# A helical minibinder against a MafI family immunity protein

The target is a MafI family immunity protein from Pectobacteriaceae, possibly a single domain of it. Its binding site is mostly helical, with many acidic side chains surrounding a few aromatic and aliphatic ones.

Target sequence: MKSDYQEIELELSNLINSLGGVFSLNELIEIKDFIDYGEYGLALETAIDVVIEERKLISSESFNIMIKLSHLMTMDKDVISSRLKYYVI

Starting binder, 75 residues: RERRERLREMLELLREIMSQAVRSNFFRRRRERRRRGRRDDDDDPDDDDDPEDVYQRLREIRRIYRFLRRELRRQ

Predicted starting complex, target first:
Amino acid sequence: MKSDYQEIELELSNLINSLGGVFSLNELIEIKDFIDYGEYGLALETAIDVVIEERKLISSESFNIMIKLSHLMTMDKDVISSRLKYYVI
Amino acid sequence: RERRERLREMLELLREIMSQAVRSNFFRRRRERRRRGRRDDDDDPDDDDDPEDVYQRLREIRRIYRFLRRELRRQ
């Protein structure tokens, strides 16, 4: 049990770092607020929404982290991948 | 302009509501873990929210917040 939450938190930290040059400070704060209060699913969903709604171009590193997070949290990673793949450079 | 200022005020209120709801849910989950091994007669019906329902409410509030942020940029 402990290792699942620790891995999710680690990968969310990695995601934030990978997005630092792409997302605005306010966008990153929105995600961090959810992480701070243990809403890891909403943190990832917020990151996905920002990419799509703001048409952000993200690295394959960021994309791979987001897909790994969707798997770790038992989200529909195939749907998430299909939505995000058009924004990966 | 007056419409833009109204939107900003609504955004700030909604952000505060969202932040309070996230915090309240976090502390509710900590209380539930603490109570696990022993029954407690102080069951409050309002505290018996299904965790999935709370998550869906938070998700909806977040979607509204992001919608309003986009509307403010258009102003």

Initially, the binder's first two helices meet target Phe34, Tyr37 and Glu39. Its third helix lies against target Leu42 and presents arginines to target Glu30, Glu45, Asp49, Glu53 and Glu54.

All structures and binding effects described here are computed, and none has been measured. Each round makes substitutions in the template, the best design up to that point.

## Round 1: R15F/N25L/Y55L

Binder Arg15 grazes target Ile29 and Asp33, while Asn25 hydrogen-bonds to target Glu39. Binder Tyr55 rests on target Leu42 and hydrogen-bonds to target Glu45. Predicted binding with R15F/N25L/Y55L worsens, and no reliable pose emerges. Removing three polar groups from an acidic surface may be responsible, though their effects cannot be separated.

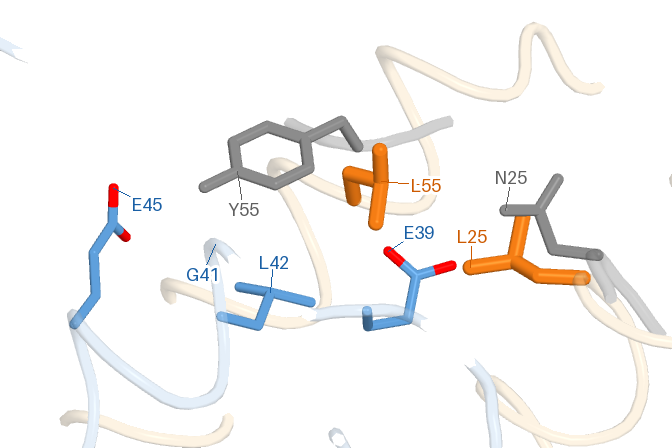
Y55L and N25L near target Glu39, Leu42 and Glu45, with old side chains gray, new ones orange and target residues blue. These views use one predicted model apiece and draw its polar contacts as dashes; only those that persist from model to model count as bonds in the text.

## Round 2: R15Y/R29L/R59F

Alongside Arg15, two salt-bridging binder arginines are replaced. Arg29 pairs with target Glu39 and hydrogen-bonds to the backbone of target Tyr37; Arg59 pairs with target Glu45 and lies on target Leu42. As a variant of the template, R15Y/R29L/R59F is a weaker predicted binder. Its placement is uncertain, plausibly because neutral side chains cannot replace the ion pairs.

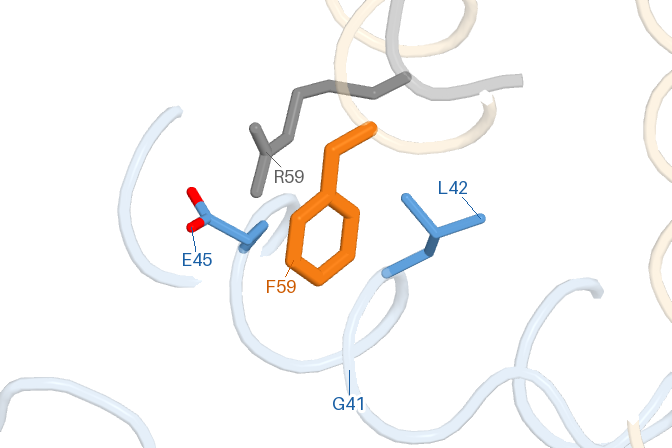
R59F beside target Gly41, Leu42 and Glu45.

## Round 3: R62Y

Binder Arg62 lies against target Phe34 and bridges target Glu45 and Asp49. Under the R62Y variant, interaction with the target is expected to be disfavoured. This substitution alone leaves no dependable pose. Tyrosine could in principle pack against phenylalanine, but it offers no charge to two carboxylates, which suggests that charge matters here.

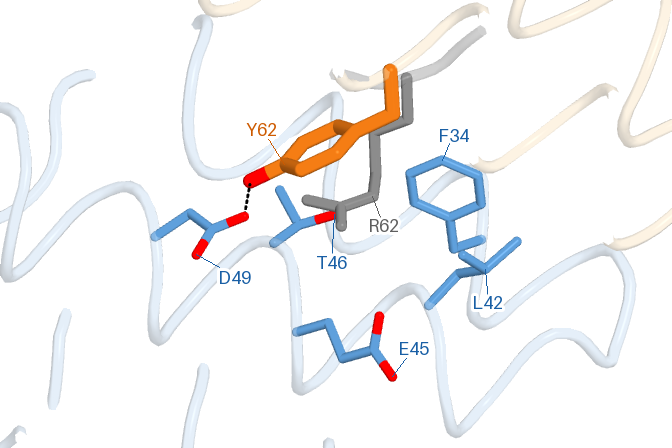
R62Y among target Phe34, Glu45 and Asp49.

## Round 4: R15S/R29D/Y55H

These substitutions revisit binder Arg15 near target Asp33, Arg29 at target Glu39, and Tyr55 at target Leu42 and Glu45. All told, the R15S/R29D/Y55H variant is predicted to bind more weakly, with no settled pose. An aspartate facing a glutamate may be repelled, although the other changes could contribute. The starting design remains the template.

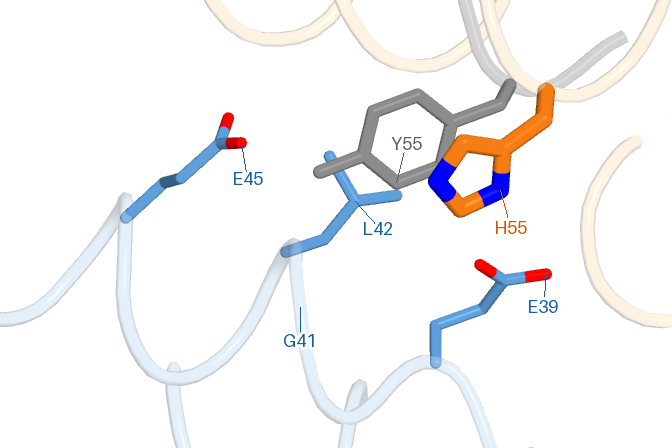
Y55H near target Glu39, Leu42 and Glu45.

## Round 5: R1S/V22L/Y65K

Binder Arg1 has no stable target contact, Val22 sits against target Phe34 and Tyr37, and Tyr65 leans on target Glu30. Predicted binding with R1S/V22L/Y65K improves greatly, and this variant becomes the template.

Binder Leu22 keeps both aromatic partners, Lys65 only brushes target Glu30, and Ser1 stays free. Binder Met18 now reaches target Phe34. In the second helix, Phe27 meets target Glu39 and Arg31 meets target Tyr37, while Asn25, Phe26 and Arg29 give up contacts with those residues. A longer hydrophobic side chain and a positive charge near glutamate both seem suitable, but neither is tested alone.

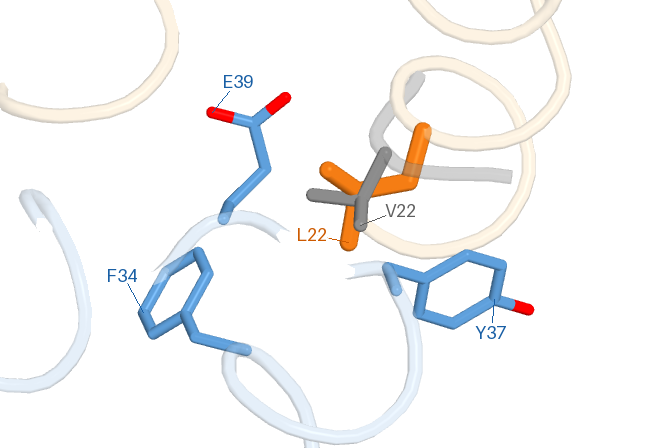
V22L beside target Phe34, Tyr37 and Glu39.

## Round 6: R31E

Binder Arg31 now lies against target Tyr37. As a variant of the template, R31E is a weaker binder in the model. Glu31 finds no lasting partner, and the second helix returns to its earlier contacts through Asn25, Phe26 and Arg29. A shorter, negative side chain probably suits an aromatic ring in acidic surroundings poorly.

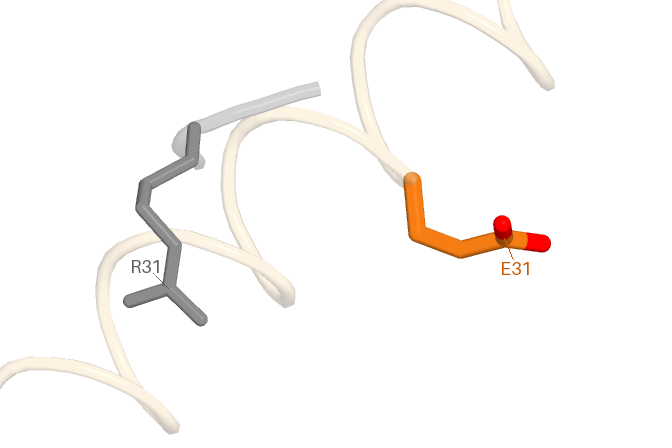
R31E, with the old binder superposed on the new pose and no target residue close enough to draw.

## Round 7: L72V

Binder Leu72, in the third helix, makes no persistent contact with the target. Under the L72V variant, interaction is predicted to be favoured, and the substitution is carried forward. Val72 also stays off the target, so the contacts do not explain the gain.

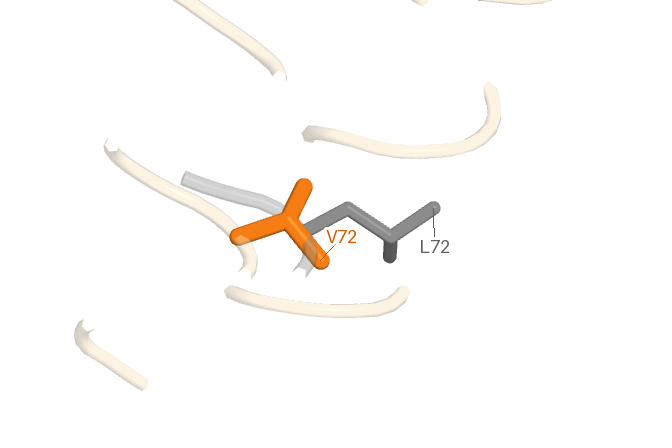
L72V, with no target residue close enough to draw.

## Round 8: R23M/F27Y/R66L

Binder Arg23 rests on target Tyr37, Phe27 touches target Glu39, and Arg66 forms salt bridges with target Asp49 and Glu53. All told, the R23M/F27Y/R66L variant is predicted to bind far more weakly.

The pose shifts. Binder Met23 retains its packing, but Tyr27 disengages, Leu66 merely touches target Asp49, and Arg31 leaves target Tyr37. The lost salt bridges and the rearranged second helix may both be costly.

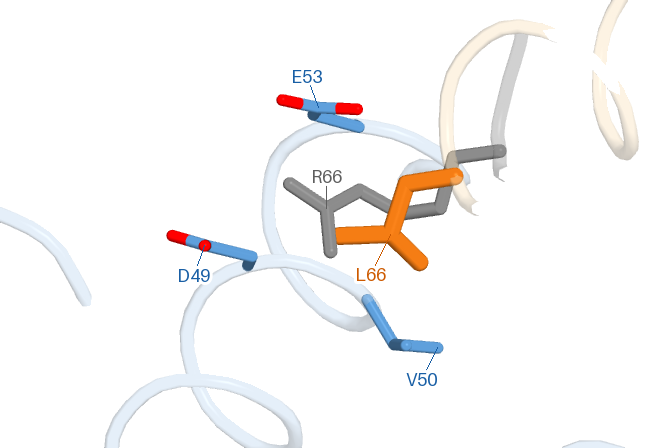
R66L facing target Asp49, Val50 and Glu53.

## Round 9: R23K

Here binder Arg23, lying on target Tyr37, is changed alone. Predicted binding with R23K holds about level, and the template keeps its arginine. Lys23 packs on the same ring, suggesting that either long, positive side chain serves.

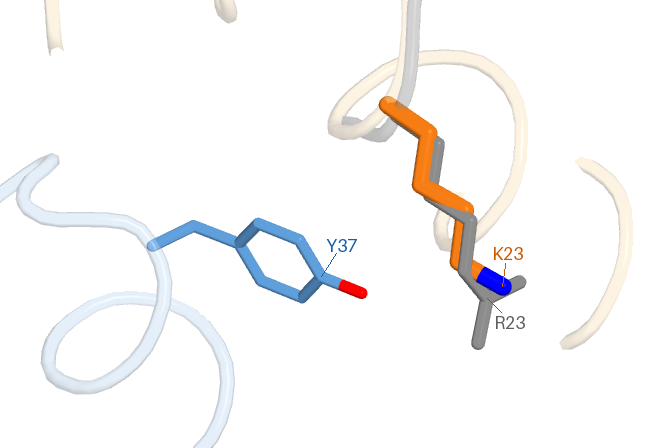
R23K against target Tyr37.

## Round 10: R70G

Binder Arg70 forms a salt bridge with target Glu53. As a variant of the template, R70G is expected to be a weaker binder. Gly70 has no side chain to reach the target. The missing ion pair is the likely cost, and glycine may also loosen the helix.

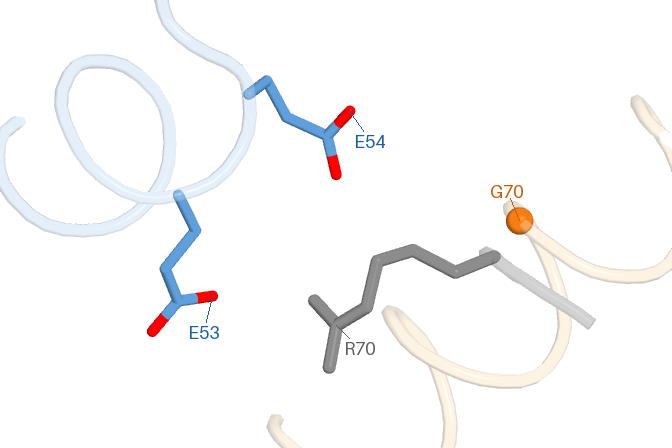
R70G near target Glu53 and Glu54.

## Round 11: R34E/R62E/R73P

Binder Arg34 contacts target Tyr5 and hydrogen-bonds to the backbone of target Gly38. Binder Arg62 bridges target Glu45 and Asp49, with hydrogen bonds to target Thr46 and the Leu42 backbone, while Arg73 pairs with target Glu54. Under the R34E/R62E/R73P variant, modelled interaction is strongly disfavoured. No credible pose remains, probably reflecting two charge reversals against an acidic surface together with a helix-breaking proline.

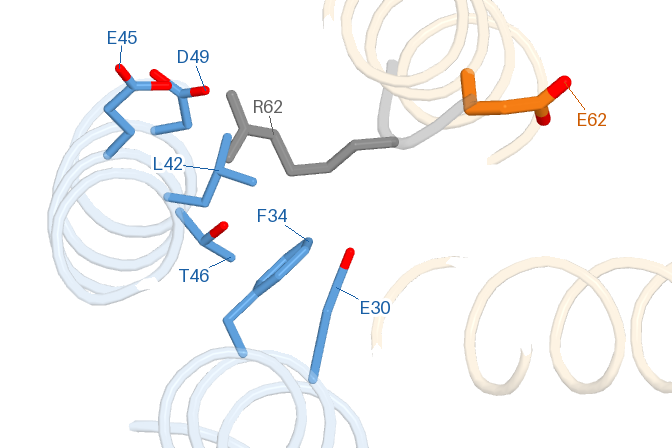
R62E near target Glu45, Thr46 and Asp49, with the variant superposed on the earlier pose.

## Round 12: N25L

Binder Asn25 has no steady partner in the current template. All told, the N25L variant binds much more weakly in the prediction.

Binder Leu25 grazes target Glu39 and Arg29 pairs with it, while Phe27, Arg31 and Arg34 lose packing contacts. Asparagine may support the arrangement of the second helix, so even a residue without target contacts can be sensitive to change.

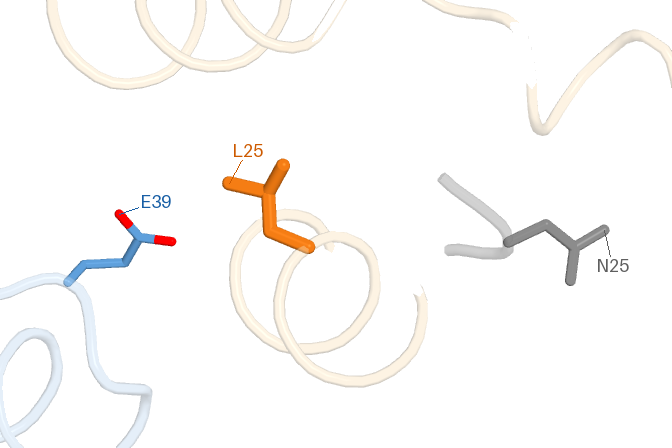
N25L near target Glu39, with the old binder superposed on the new pose.

## Round 13: R31Q/K65I/R66K

Binder Arg31 lies on target Tyr37, Lys65 brushes target Glu30, and Arg66 bridges target Asp49 and Glu53. Computed binding with R31Q/K65I/R66K worsens.

Each replacement keeps those local contacts, yet the pose shifts. The binder's first helix gains contacts with target Asn26 and Glu30, while Tyr55 and Arg59 lift off target Leu42. Losing two positive charges may contribute, but no single cause is evident.

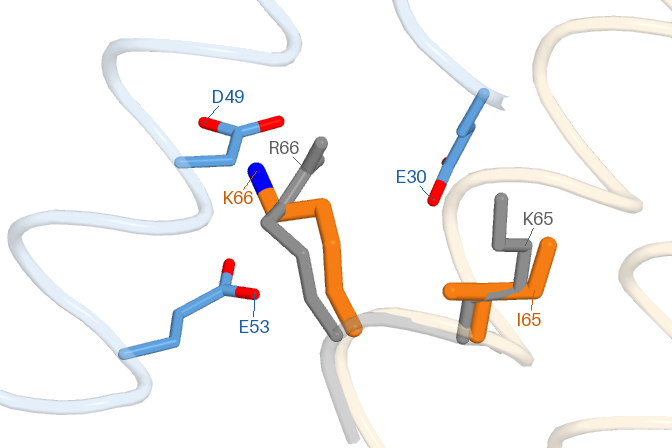
R66K and K65I near target Glu30, Asp49 and Glu53, with the old binder superposed on the new pose.

## Round 14: R31E/R66Y/R70F

Binder Arg31 contacts target Tyr37, Arg66 pairs with target Asp49 and Glu53, and Arg70 also pairs with Glu53. As a variant of the template, R31E/R66Y/R70F is a far weaker predicted binder, lacking a reliable pose. R31E is already unfavourable alone, and trading salt bridges for aromatic rings probably compounds the loss.

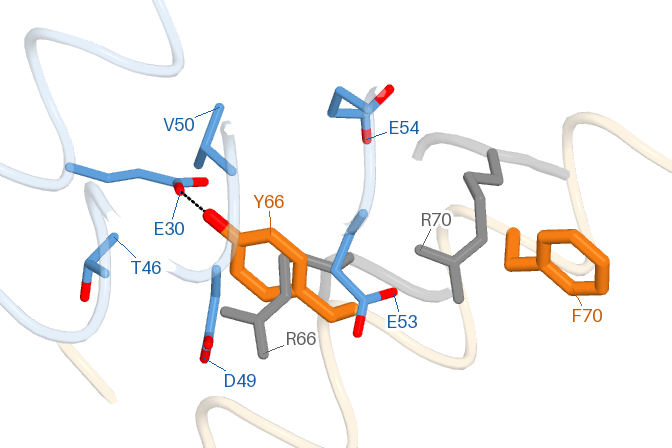
R66Y and R70F facing target Asp49, Glu53 and Glu54.

## Round 15: D40N/Y55H/K65S

Binder Asp40 lies in a loop without stable target contacts. Binder Tyr55 now hydrogen-bonds to target Glu39 and packs against it and Leu42, while Lys65 brushes target Glu30. Under the D40N/Y55H/K65S variant, interaction is predicted to be disfavoured.

Binder His55 keeps the hydrogen bond but packs only on target Leu42, and Asn40 and Ser65 touch nothing steadily. The pose shifts, with binder Phe26 and Arg29 engaging in place of Phe27 and Arg31. The smaller ring or the lost charge could be responsible.

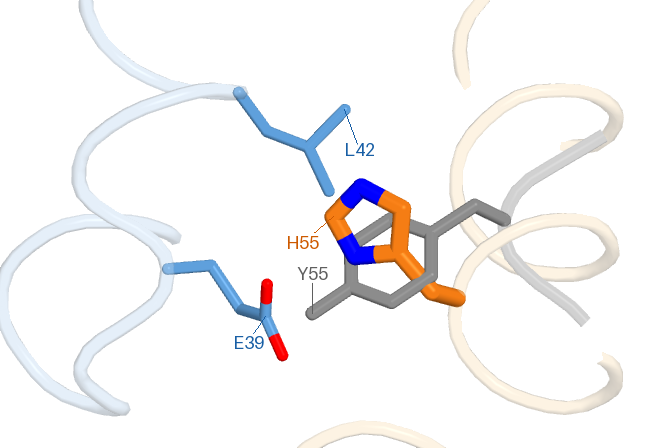
Y55H beside target Glu39 and Leu42.

## Round 16: L22I/R59N/R62F

Binder Leu22 contacts target Phe34 and Tyr37. Binder Arg59 and Arg62 both pair with target Glu45, and Arg62 also with target Asp49. All told, the L22I/R59N/R62F variant is predicted to bind far more weakly. As with every replacement of Arg62 tried, no trustworthy pose results, although the other two substitutions may share the cost.

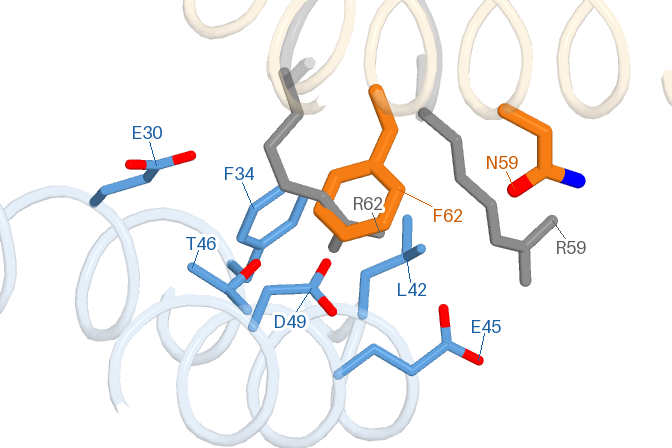
R62F and R59N near target Phe34, Glu45 and Asp49.

## Round 17: S19L/R29K/D42E

Binder Ser19 just reaches target Tyr37, while Arg29 and the loop residue Asp42 have no steady partners. Predicted binding with S19L/R29K/D42E improves greatly, and all three substitutions enter the template.

Binder Leu19 packs against target Asp33 and Tyr37. One turn away, Arg15 gains a salt bridge to target Asp33 and packs on target Ile29. Binder Lys29 and Glu42 remain unengaged, so fuller packing by leucine is the likeliest explanation, though it is not isolated.

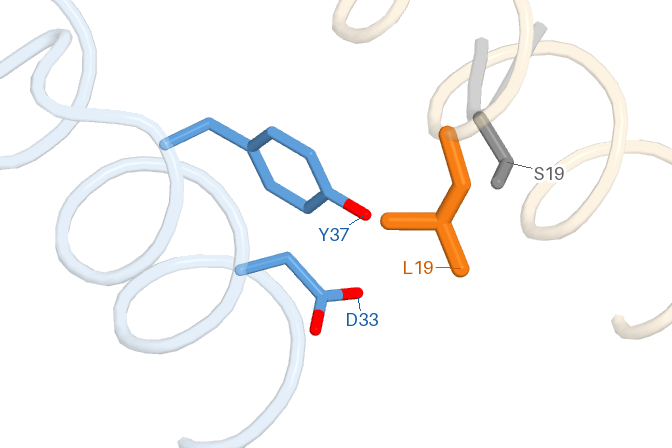
S19L beside target Asp33 and Tyr37.

## Round 18: F26K

Binder Phe26 makes no lasting target contact in this template. As a variant of the template, F26K is expected to be a weaker binder.

Binder Lys26 reaches target Tyr37, and Asn25 and Lys29 engage target Glu39. In exchange, Phe27 and Arg30 lose Glu39, and Arg31 loses Tyr37. The added charge appears to promote a less favourable arrangement of the second helix.

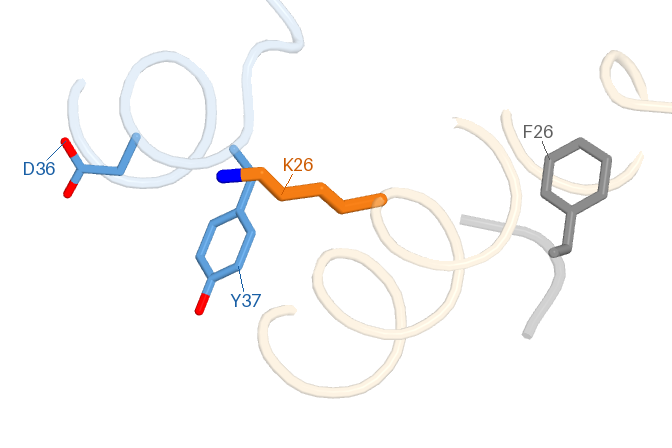
F26K near target Asp36 and Tyr37, with the old binder superposed on the new pose.

## The resulting design

The best design comes from round 17 and carries R1S/S19L/V22L/R29K/D42E/Y65K/L72V. It is predicted to bind far better than the starting design, through a confidently modelled interface.

Final sequence: SERRERLREMLELLREIMLQALRSNFFRKRRERRRRGRRDDEDDPDDDDDPEDVYQRLREIRRIKRFLRREVRRQ

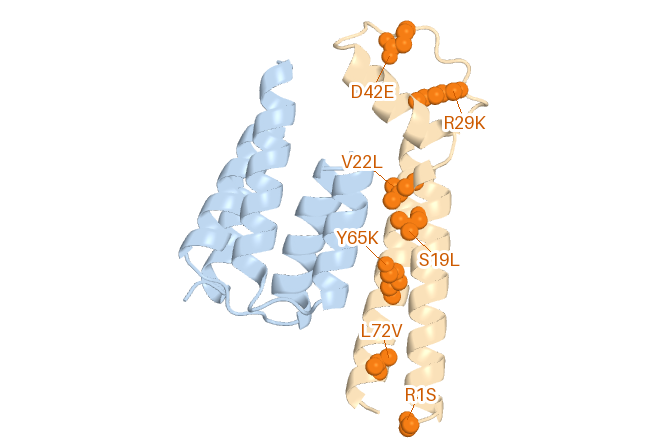
The final complex, with the target pale blue, the binder pale orange and side chains differing from the start as orange spheres.

## What the target asks of a binder

The predictions favour hydrophobic packing on target Phe34 and Tyr37, supplied by binder Met18, Leu19 and Leu22. Arginine or lysine suits binder position 23, and Arg15 adds a salt bridge to target Asp33.

Along the third helix they favour long, positive side chains. Binder Arg59 and Arg62 serve target Glu45, with Arg62 also reaching Asp49. Binder Lys65 and Arg69 pair with target Glu30, Arg66 with target Glu53, and Arg70 and Arg73 with target Glu54. Binder Tyr55 combines a hydrogen bond to target Glu39 with packing on target Leu42.

The second helix fares best with binder Phe27 and Arg30 at target Glu39, Arg31 on target Tyr37, and Arg34 at target Tyr5 and Gly38. Binder Asn25 and Phe26 appear to support this arrangement indirectly.

The predictions argue against neutral or acidic replacements for the interface arginines, particularly Arg62, and against new contacts that displace the second helix's established ones.